The target was a signal transduction histidine kinase internal region domain-containing protein from Segatella copri; the sequence shown may be one domain of it.

Target sequence: MVADLIEENPVQAESFTLKFSEIYRYVVTHLDDEMVPVYEEIHFVKNYCELQEISSPHTIHVEIAEELERCKNKTLPLAIQMMVENAIKHNCHTKEAPLSISIYRQDEYVIVRNVLNPIKCSLPTTQKGLANLRQRYKQIGKELIVSNDDKYFVVKLPIL

Starting binder, the first reference: MKERREDREEEERKRSFEKDIEKLMRIEDRLEEYLEELKEKSKKDNSETLEFFVDFLESLVSKIKEFIQAARRNSGNREEFLEDARGEN

A model of the two together, with the target as the first chain:
């Protein structure tokens, strides 16, 4: 039946290829860049989320503020994506209890906020990834801000 | 004839799909080459930042491999599987 869907729905197969091609291009082109415009990171995150939706439908809800799609301020490449991936990696996400992620701007920060639903067997790899990202922002004179309460995990990513 | 036109249209869709798969395979190959390069840098530099990028790229390679495998299995093996299931020789 998957083969029938692919043959009967070529738009989905073409869409997957296009999204993956754009993800590949972004990684190869920008991984060595010191800074990227926020709107390029947002476009990459949207493509990644669409790929994730194909693999695991209706388990992740991502809301992105429209102004970020035109935000020319700069930040570290893959920084926003790392926080999205971190949220997916460390929180339960099912159709019955989907993971909610909000991405928006507040002053000179892009905020990535997710609803907490921790995976019981989750490893503390989040600490390494955040520490690495914090060090990278320090190298450009900025500070990553992390906070959480009972309900939310919040990361404030500096933009220039 | 209707059947001839439908066969041609299906053949064109197959050809387009195969071109997409070939593109994905080339992307997978380039990612794997880059991934090996980053793994070597990560070991040499003992860099936790590169470790994260390696983990992300490994996840990405896995996704594309699974999609390619499923797509090729469904495209080629579906016809063979359906013929076997119907008992056609």
């Amino acid at each position: 039946m998957v083969a029938d869907l692919i043959e009967e729905n070529p738009v989905q197969a073409e869409s997957f290829t296009l999204k993956f091609s754009e993800i590949y291009r972004y990684v190869v082109t920008h991984l060595d860049d010191e800074m990227v415009p926020v709107y390029e990171e947002i476009h990459f995150v949207k493509n990644y989320c669409e790929l994730q939706e194909i693999s695991s439908p209706h388990t992740i809800h991502v809301e992105i503020a429209e102004e970020l799609e035109r935000c020319k301020n700069k930040t570290l490449p893959l920084a926003i994506q790392m926080m999205v991936e971190n949220a997916i990696k460390h929180n339960c996400h099912t159709k019955e209890a989907p993971l909610s992620i909000s991405i928006y701007r507040q002053d000179e920060y892009v905020i990535v906020r997710n609803v907490l639903n921790p995976i019981k067997c989750s490893l503390p790899t989040t600490q390494k990834g955040l520490a690495n990202l914090r060090q990278r922002y320090k190298q450009i004179g900025k500070e990553l801000i992390v906070s959480n309460d009972d309900k939310y995990f919040v990361v404030k990513l500096p933009i220039l | 004839m209707k059947e001839r036109r439908e066969d041609r249209e299906e053949e064109e869709r197959k050809r387009s799909f195969e071109k997409d798969i070939e593109k994905l395979m080339r992307i997978e190959d380039r990612l794997e080459e880059y991934l090996e390069e980053l793994k070597e840098k990560s070991k040499k530099d003992n860099s936790e930042t590169l470790e994260f990028f390696v983990d992300f790229l490994e996840s990405l390679v896995s996704k594309i491999k699974e999609f390619i495998q499923a797509a090729r299995r469904n495209s080629g093996n579906r016809e063979e599987f359906l013929e076997d299931a119907r008992g056609e020789n």

All structures and binding effects described here were computed, not observed in an experiment.

## Step 1: Ile27 to Val

Ile27 sat on the binder's first helix, against the target's Phe20 and Tyr24. The substitution kept a greasy, branched side chain but made it smaller. The predicted effect was neutral, and the starting design remained the reference. In the model, Val27 still met the target's Phe20 but no longer reached Tyr24. The shared greasy character of the two residues probably explains why so little changed.

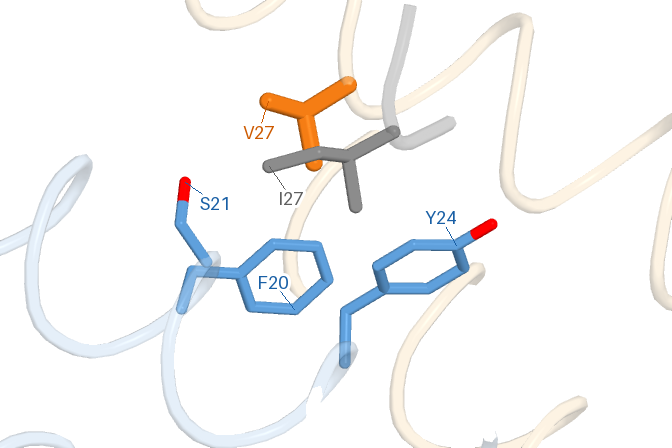
Close-up of binder Ile27 (gray) replaced by Val (orange), with the target's Phe20, Ser21 and Tyr24 in blue. In every panel, a dashed line is a polar contact in that particular model; only those that persist from model to model count as bonds in the text.

## Step 2: Leu60 to Phe

Leu60, on the binder's second helix, lay against the target's Phe20 and Ile23. Phe put a larger, aromatic side chain in its place. The calculation neither favored nor disfavored the substitution, so Leu60 was kept in the reference. Phe60 touched the same two target residues, although the binder's modelled position shifted. Both side chains are greasy, which may be what this spot mainly asks for.

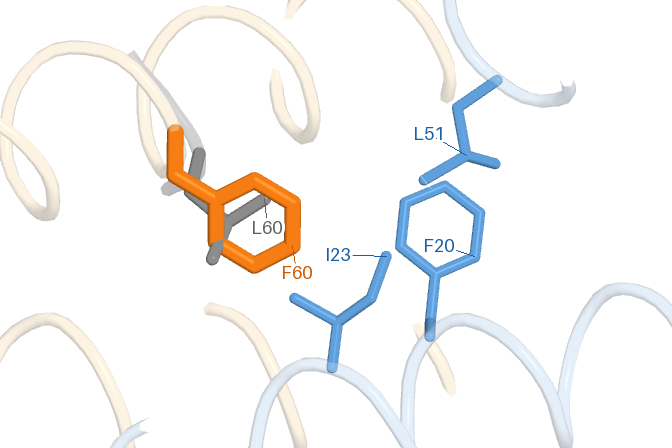
Close-up of the Leu60 to Phe substitution in the binder, with the target's Phe20, Ile23 and Leu51.

## Step 3: Asn74 to Met

Asn74, further along the binder's second helix, made only slight contact with the target's Ala3 and Ile6. Met is longer and much less polar. The modelled interface neither improved nor deteriorated, and Asn74 stayed. Met74 did make firmer contact, lying against the target's Ala3 and Glu7. That extra contact brought no predicted gain, perhaps because half of it was between a greasy side chain and a charged one.

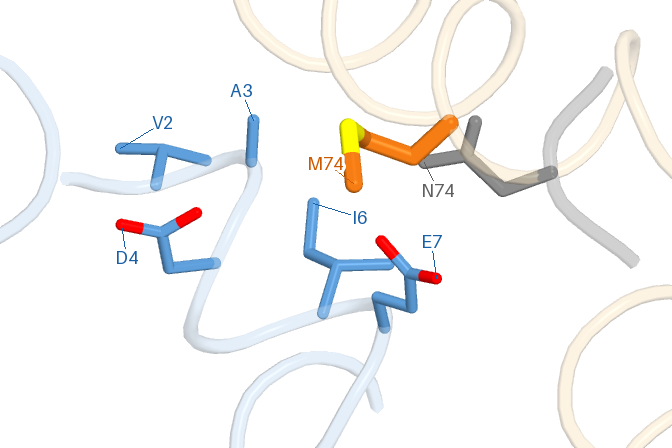
Close-up of the Asn74 to Met substitution in the binder, with the target's Val2, Ala3, Asp4, Ile6 and Glu7.

## Step 4: Arg30 to Ser, Phe53 to Tyr and Leu57 to Gly

Three substitutions were made together. Arg30, on the first helix, grazed the target's Tyr24. On the second helix, Phe53 lay against the target's Leu31 and Leu78, and Leu57 against its Val27. The combined predicted effect was neutral, and none of the three was carried forward. Ser30 still only grazed Tyr24, and Tyr53 kept both of Phe53's contacts, as might be expected of another aromatic residue. Gly57, with no side chain to offer, lost its contact with the target. Elsewhere, the binder's Asp20 gained a hydrogen bond to the backbone of the target's Glu14. Any gains and losses among the three cannot be separated.

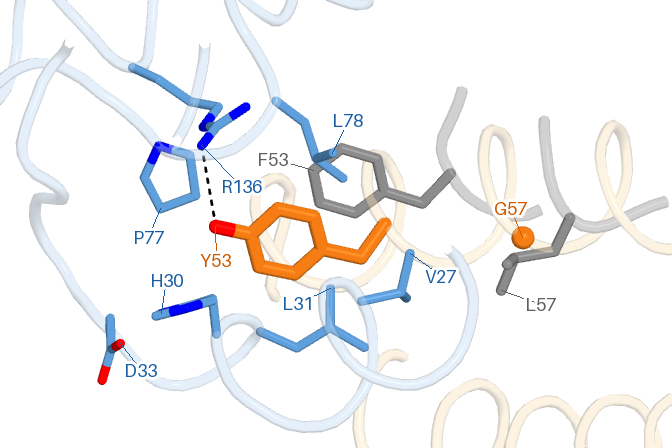
Close-up of the Phe53 to Tyr and Leu57 to Gly substitutions in the binder, with the target's Val27, His30, Leu31, Asp33, Pro77, Leu78 and Arg136.

## Step 5: Phe53 to Met

Phe53 was changed again, this time alone. In the reference it touched the target's Leu31 and Leu78. Met is also greasy, but it is flexible and not aromatic. The modelled interface improved, and the design with Met53 became the reference. Met53 itself kept only the contact with the target's Leu31. Around it, the binder's Lys23 gained a hydrogen bond to the target's Ser21, and the binder's Tyr34 gained contact with Val27 and a hydrogen bond to Asp32. The binder's Leu60 lost its contact with Ile23. The flexible Met may have let its neighbors settle better, since its own contacts did not increase.

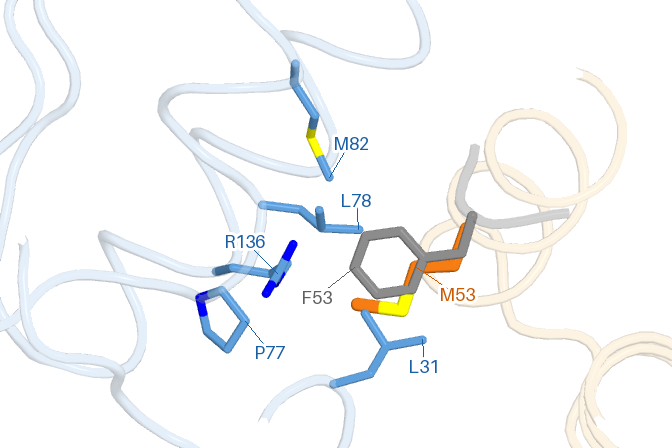
Close-up of the Phe53 to Met substitution in the binder, with the target's Leu31, Pro77, Leu78, Met82 and Arg136.

## Step 6: Phe52 to Asp

Phe52, near the start of the binder's second helix, lay against the target's Met82. Asp replaced a greasy aromatic ring with a small, negatively charged side chain. The calculation disfavored the substitution, and Phe52 was retained. Asp52 still touched Met82, but the pose shifted. The binder's Lys23 and Tyr34 lost their hydrogen bonds to the target's Ser21 and Asp32, while its Ser59 gained one to Glu85. The likely problem was a charge placed against a greasy methionine with no polar partner in the model.

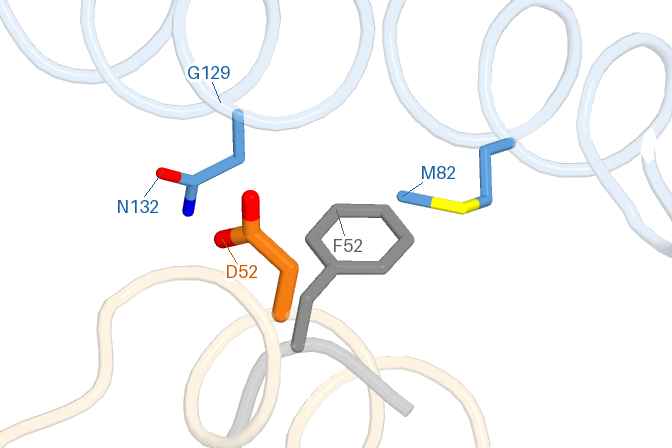
Close-up of the Phe52 to Asp substitution in the binder, with the target's Met82, Gly129 and Asn132.

## Step 7: Glu9 to Arg, Leu31 to Ser and Asn74 to Asp

Glu9, on the first helix, had no lasting contact with the target. Leu31, on the same helix, lay against the target's Tyr24 and Val27, and Asn74, on the second, grazed its Ile6 and Asn9. The predicted effect of the three substitutions together was negative, and the reference was unchanged. Arg9 found no partner. Ser31 kept Tyr24 but lost Val27, and the pose shifted. The binder's Lys41 gained a salt bridge with the target's Asp32, while its Lys23 lost the hydrogen bond to Ser21. Asp74 came to lie against the target's Glu7, where two negative charges would be expected to repel. That may have contributed, but the trial does not isolate it.

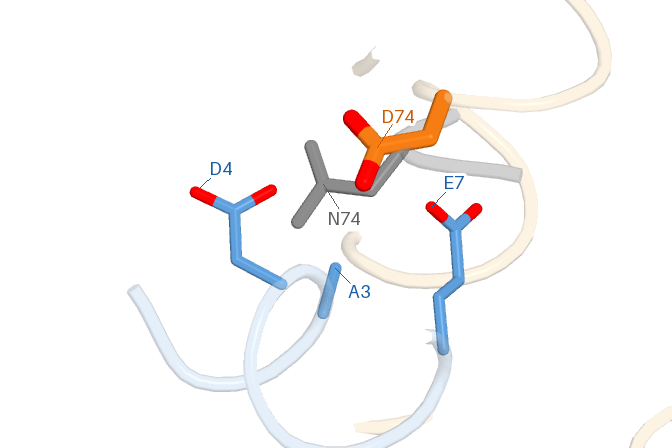
Close-up of the Asn74 to Asp substitution, with the old binder laid onto the new pose and the target's Ala3, Asp4 and Glu7.

## Step 8: Arg30 to Lys, Leu31 to Asp and Glu51 to Asp

In the reference, the first helix placed Arg30 against the target's Tyr24 and Leu31 against its Tyr24 and Val27. Glu51, on the second helix, grazed the target's Lys128. The modelled interface deteriorated sharply, and all three substitutions were dropped. The prediction no longer settled on a reliable binding position, so no new contacts can be described. Arg to Lys and Glu to Asp both preserve charge; Leu31 to Asp puts a negative charge where a greasy side chain had been. That makes Asp31 the likelier culprit, though this remains an inference.

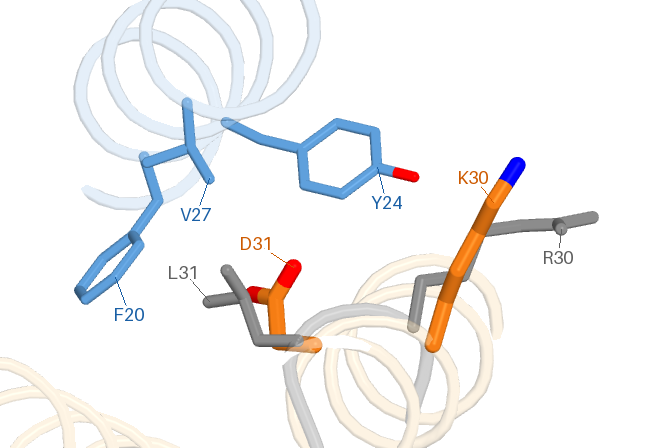
Close-up of the Leu31 to Asp and Arg30 to Lys substitutions, with the variant laid onto the earlier design's pose and the target's Phe20, Tyr24 and Val27.

## Step 9: Lys41 to Arg

Lys41, toward the end of the binder's first helix, had no lasting contact with the target in the reference. Arg keeps the positive charge. No meaningful change was predicted, and Lys41 stayed. Arg41 did form a salt bridge with the target's Asp32, as its charge allows, and the binder's Leu60 touched Ile23. The contacts do not explain why these additions earned nothing in the calculation.

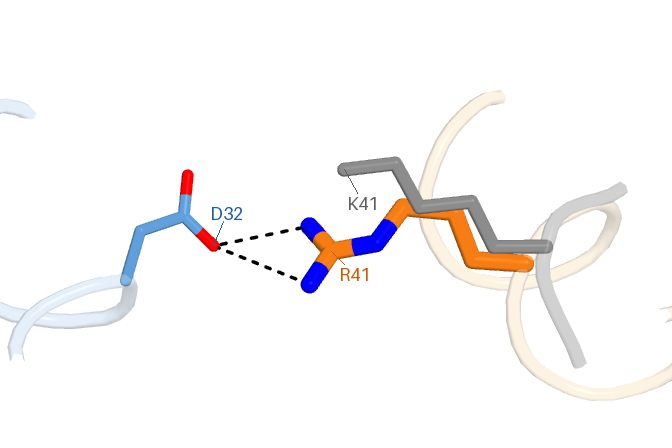
Close-up of the Lys41 to Arg substitution in the binder, with the target's Asp32.

## Step 10: Phe56 to Gly, Asn77 to Leu and Arg78 to Phe

All three positions lie on the binder's second helix. Phe56 was in the thick of the interface, against the target's Phe44, Leu78 and Gln81. Asn77 had no lasting contact, and Arg78 grazed the target's Glu7. This combination was strongly disfavored by the calculation, and the reference stood. No dependable pose emerged from which to read new contacts. Replacing Phe56 with Gly removed a large greasy side chain from the interface, a plausible main cause, but the other two substitutions may have added to the damage.

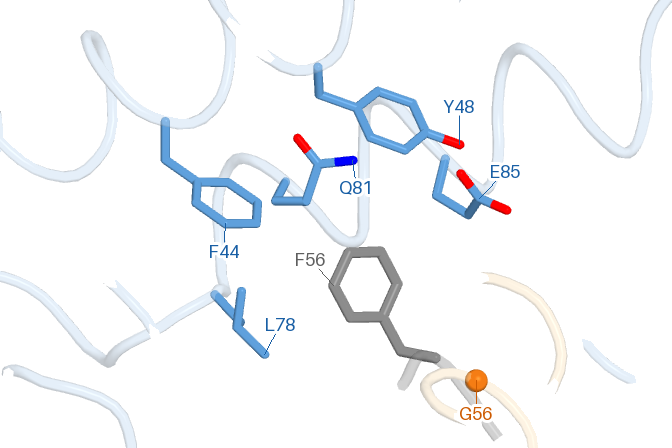
Close-up of the Phe56 to Gly substitution, with the variant laid onto the earlier design's pose and the target's Phe44, Tyr48, Leu78, Gln81 and Glu85.

## Step 11: Glu51 to Met, Phe52 to Tyr and Phe81 to Leu

These substitutions also fell on the second helix. Glu51 grazed the target's Lys128, Phe52 lay against its Met82, and Phe81, near the binder's end, had no lasting contact. Together they had a negative predicted effect, and none was kept. Met51 lost the slight contact with Lys128, Tyr52 held on to Met82, and Leu81 remained without a partner. These small differences do not explain the result, nor do they show which substitution was responsible.

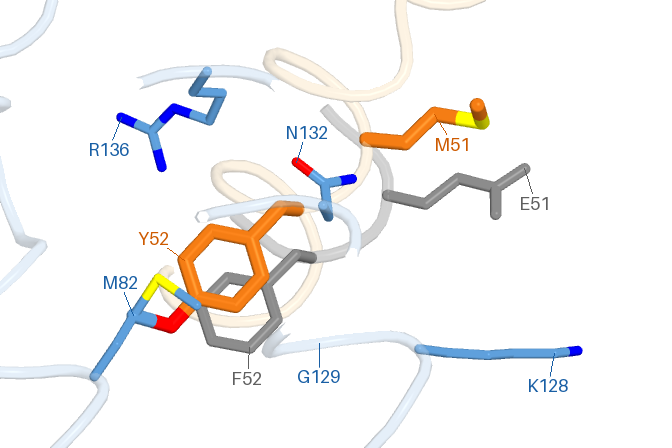
Close-up of the Phe52 to Tyr and Glu51 to Met substitutions in the binder, with the target's Met82, Lys128, Gly129, Asn132 and Arg136.

## Step 12: Ser16 to Arg, Glu48 to Leu and Thr49 to Arg

Ser16, on the first helix, had no lasting contact with the target. At the start of the second helix, Glu48 made a hydrogen bond through its backbone to the target's Asn132, and Thr49 touched Arg136. The three substitutions were favored by the calculation, and all became part of the reference. Arg16 found no partner. Leu48 kept the backbone hydrogen bond and added contacts with the target's Asn132, Gln135 and Arg136. Arg49 formed salt bridges with the target's Asp32 and Glu34, and its side chain hydrogen-bonded to the backbone of the target's Leu31. Opposite charges at position 49 offer a likely reason for the gain, although the three substitutions were not tested apart.

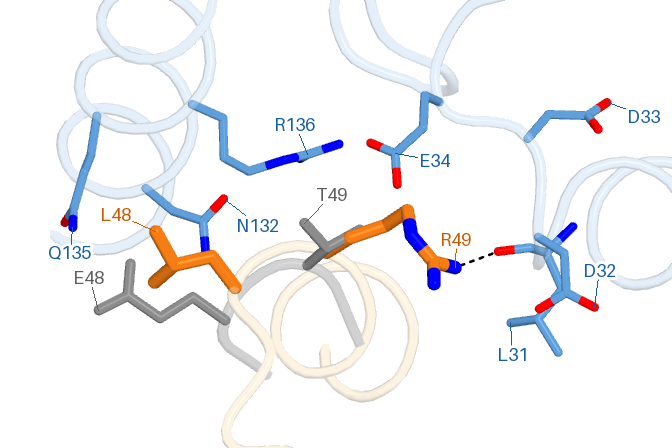
Close-up of the Thr49 to Arg and Glu48 to Leu substitutions, with the old binder laid onto the new pose and the target's Leu31, Asp32, Asp33, Glu34, Asn132, Gln135 and Arg136.

## Step 13: Lys63 to Pro

Lys63, in the second helix, lay against the target's Tyr48 and Leu51 and hydrogen-bonded to its Gln52. Pro is short and uncharged, and fits poorly inside a helix. The modelled interface deteriorated, so Lys63 remained. Pro63 lost every one of those contacts. The binder's Phe67 gained contact with the target's Val2 and Ile6, but its Ser59 lost a hydrogen bond to Glu85. Losing the long, polar Lys side chain probably mattered most.

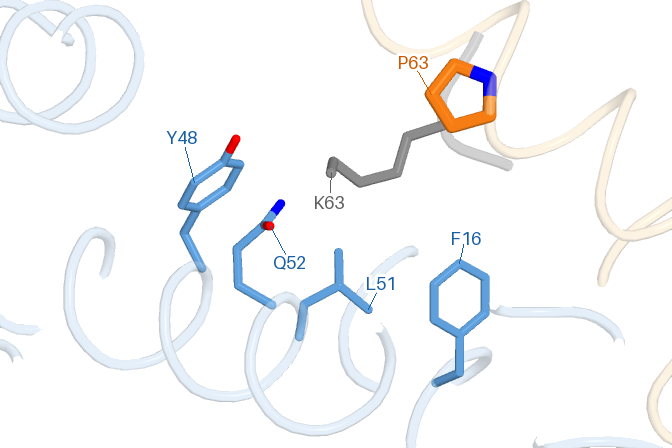
Close-up of the Lys63 to Pro substitution in the binder, with the target's Phe16, Tyr48, Leu51 and Gln52.

## Step 14: Phe17 to His, Leu48 to Tyr and Arg49 to Ala

Phe17, on the first helix, lay against the target's Asn9 and Ala13. On the second, Leu48 and Arg49 made the contacts gained in step 12. The calculation disfavored the trio, and the reference was left as it was. His17 made only slight contact with the target. Tyr48 kept Asn132 but lost Gln135, Arg136 and the backbone hydrogen bond. Ala49 touched only Arg136, and the pose shifted. The loss of Arg49's charge beside the target's acidic residues is a reasonable partial explanation, but all three positions lost contacts.

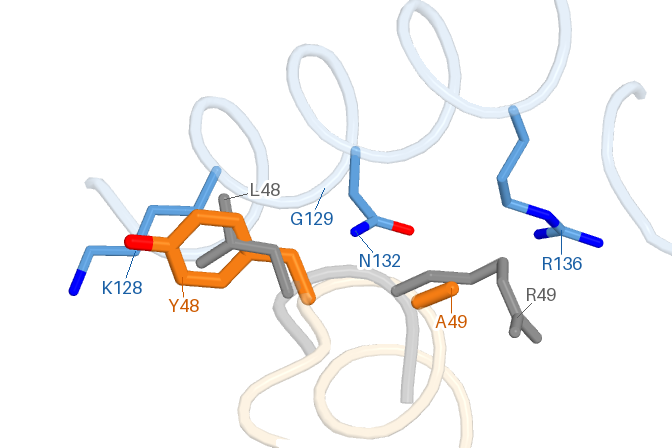
Close-up of the Leu48 to Tyr and Arg49 to Ala substitutions, with the old binder laid onto the new pose and the target's Lys128, Gly129, Asn132 and Arg136.

## Step 15: Leu48 to Thr and Arg78 to Ala

Leu48 touched the target's Asn132, Gln135 and Arg136 and made its backbone hydrogen bond to Asn132. Arg78, late in the second helix, had no lasting contact in this reference. The predicted effect of the pair was negative, and both original residues stayed. Thr48 only grazed the target's helix and lost the backbone hydrogen bond; Ala78 touched nothing. Thr is smaller and more polar than Leu, which may account for the weaker contact, though a contribution from position 78 cannot be excluded.

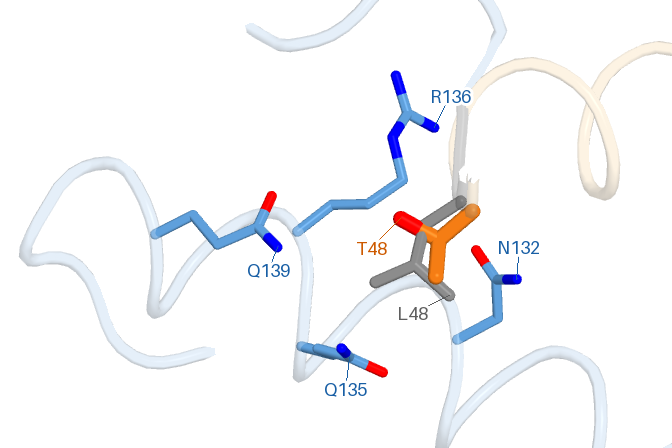
Close-up of the Leu48 to Thr substitution in the binder, with the target's Asn132, Gln135, Arg136 and Gln139.

## Step 16: Arg13 to Leu, Tyr34 to Phe and Phe52 to Pro

On the first helix, Arg13 touched the target's Pro10 and Tyr34 its Val28. On the second, Phe52 now lay against the target's Leu78, Met82, Asn132 and Leu133. The three substitutions left the predicted binding essentially level, and none was adopted. Leu13 moved to the target's Ile6 and Glu7, Phe34 touched Tyr24 and Val28, and Pro52 kept only Met82 and Asn132. The binder's Glu51 gained a hydrogen bond to Asn132. Gains and losses may have offset one another, but their individual effects are unknown.

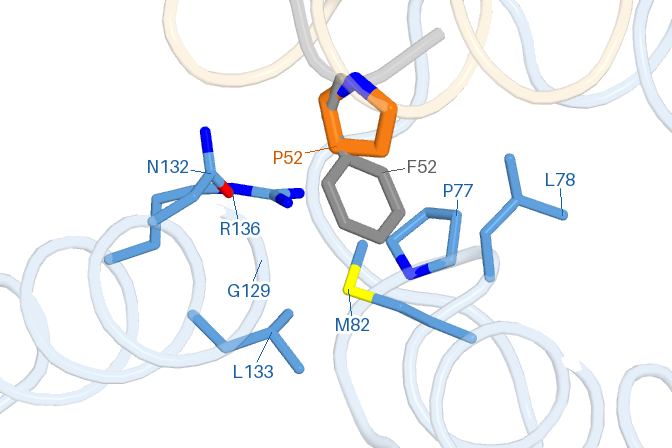
Close-up of the Phe52 to Pro substitution in the binder, with the target's Pro77, Leu78, Met82, Gly129, Asn132, Leu133 and Arg136.

## Step 17: Ile27 to Gln and Phe52 to Asp

Ile27 touched the target's Phe20, while Phe52 lay against its Leu78, Met82, Asn132 and Leu133. Both substitutions exchanged a greasy residue for a polar one, and the Asp was the same as in step 6. The modelled interface improved, and the reference took on both. Gln27 kept Phe20 and hydrogen-bonded to the target's Ser21. Asp52 kept Met82, hydrogen-bonded to Asn132 and formed a salt bridge with Arg136. Those polar partners were absent in step 6, which may explain the different result. Whether Leu48 and Arg49, Gln27 or both made the difference was not isolated.

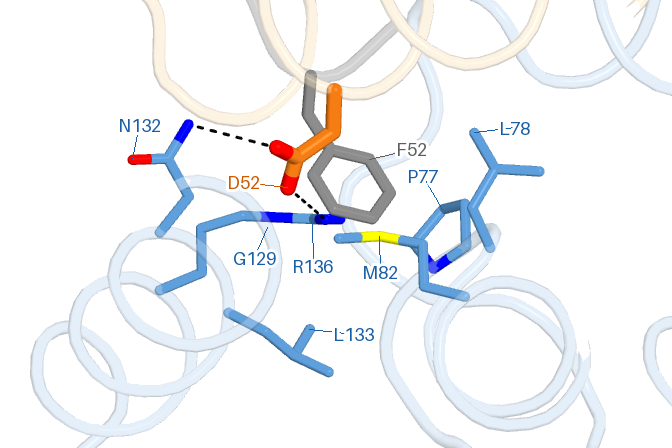
Close-up of the Phe52 to Asp substitution in the binder, with the target's Pro77, Leu78, Met82, Gly129, Asn132, Leu133 and Arg136.

## Step 18: Lys23 to Ile, Leu31 to Ser and Asp55 to Asn

Lys23, on the first helix, had no lasting contact, and Leu31 lay against the target's Phe20 and Tyr24. Asp55, on the second helix, formed a salt bridge with the target's Lys128. The calculation favored the three substitutions together, and all were carried into the reference. Ile23 grazed the target's Thr17, Ser31 kept both aromatic neighbors, and Asn55 lost the salt bridge. Meanwhile, the binder's Gln27 gained contact with Thr17 and a hydrogen bond to its backbone. That added polar contact may have helped, but the contacts do not show which substitution produced the gain.

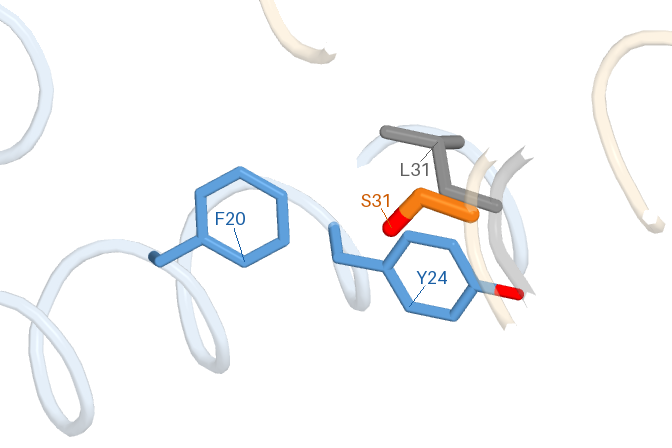
Close-up of the Leu31 to Ser substitution in the binder, with the target's Phe20 and Tyr24.

## The final design

The design from step 18 was the overall best, with predicted binding far better than that of the starting binder. It carried Arg16, Ile23, Gln27, Ser31, Leu48, Arg49, Asp52, Met53 and Asn55.

Final binder: MKERREDREEEERKRRFEKDIEILMRQEDRSEEYLEELKEKSKKDNSLRLEDMVNFLESLVSKIKEFIQAARRNSGNREEFLEDARGEN

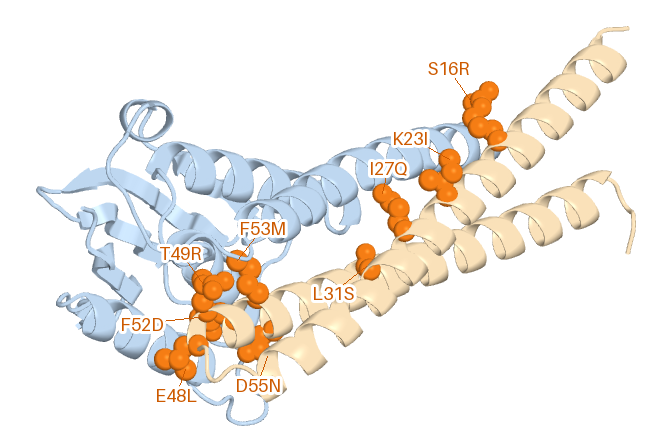
The whole final complex, with the target in pale blue, the binder in pale orange, and the side chains that differ from the start as orange spheres.

## What this target wants from a binder

The predictions favored a greasy core flanked by well-matched polar contacts. On the binder's second helix, position 56 appeared to need a large greasy side chain: Phe56 met many target residues, and the combination that replaced it with Gly failed badly. Position 53 favored flexible, greasy Met, the clearest single gain. Position 60 accepted either Leu or Phe. Position 63 favored Lys, near the target's Tyr48 and Gln52, over Pro.

At the start of that helix, Leu48 and Arg49 arrived in a favorable combination, and the later combinations that replaced them did worse. This supports a greasy residue at 48 and a positive one at 49, near the target's Asp32, without proving either alone. Asp52 depended on its surroundings: it was unfavorable alone in an earlier reference, but part of a favorable pair once it could reach the target's Asn132 and Arg136.

On the first helix, position 27 tolerated Ile or Val, and Gln belonged to a favorable pair. Position 31 was less settled. Ser appeared in one losing and one winning combination, while Asp appeared in a severe failure, so a negative charge there looks risky.

The predictions also advise against placing an acid at position 74, near the target's Glu7, although that evidence came from a combination. Finally, more contacts did not guarantee a better result: Met74 and Arg41 both added some without a predicted gain.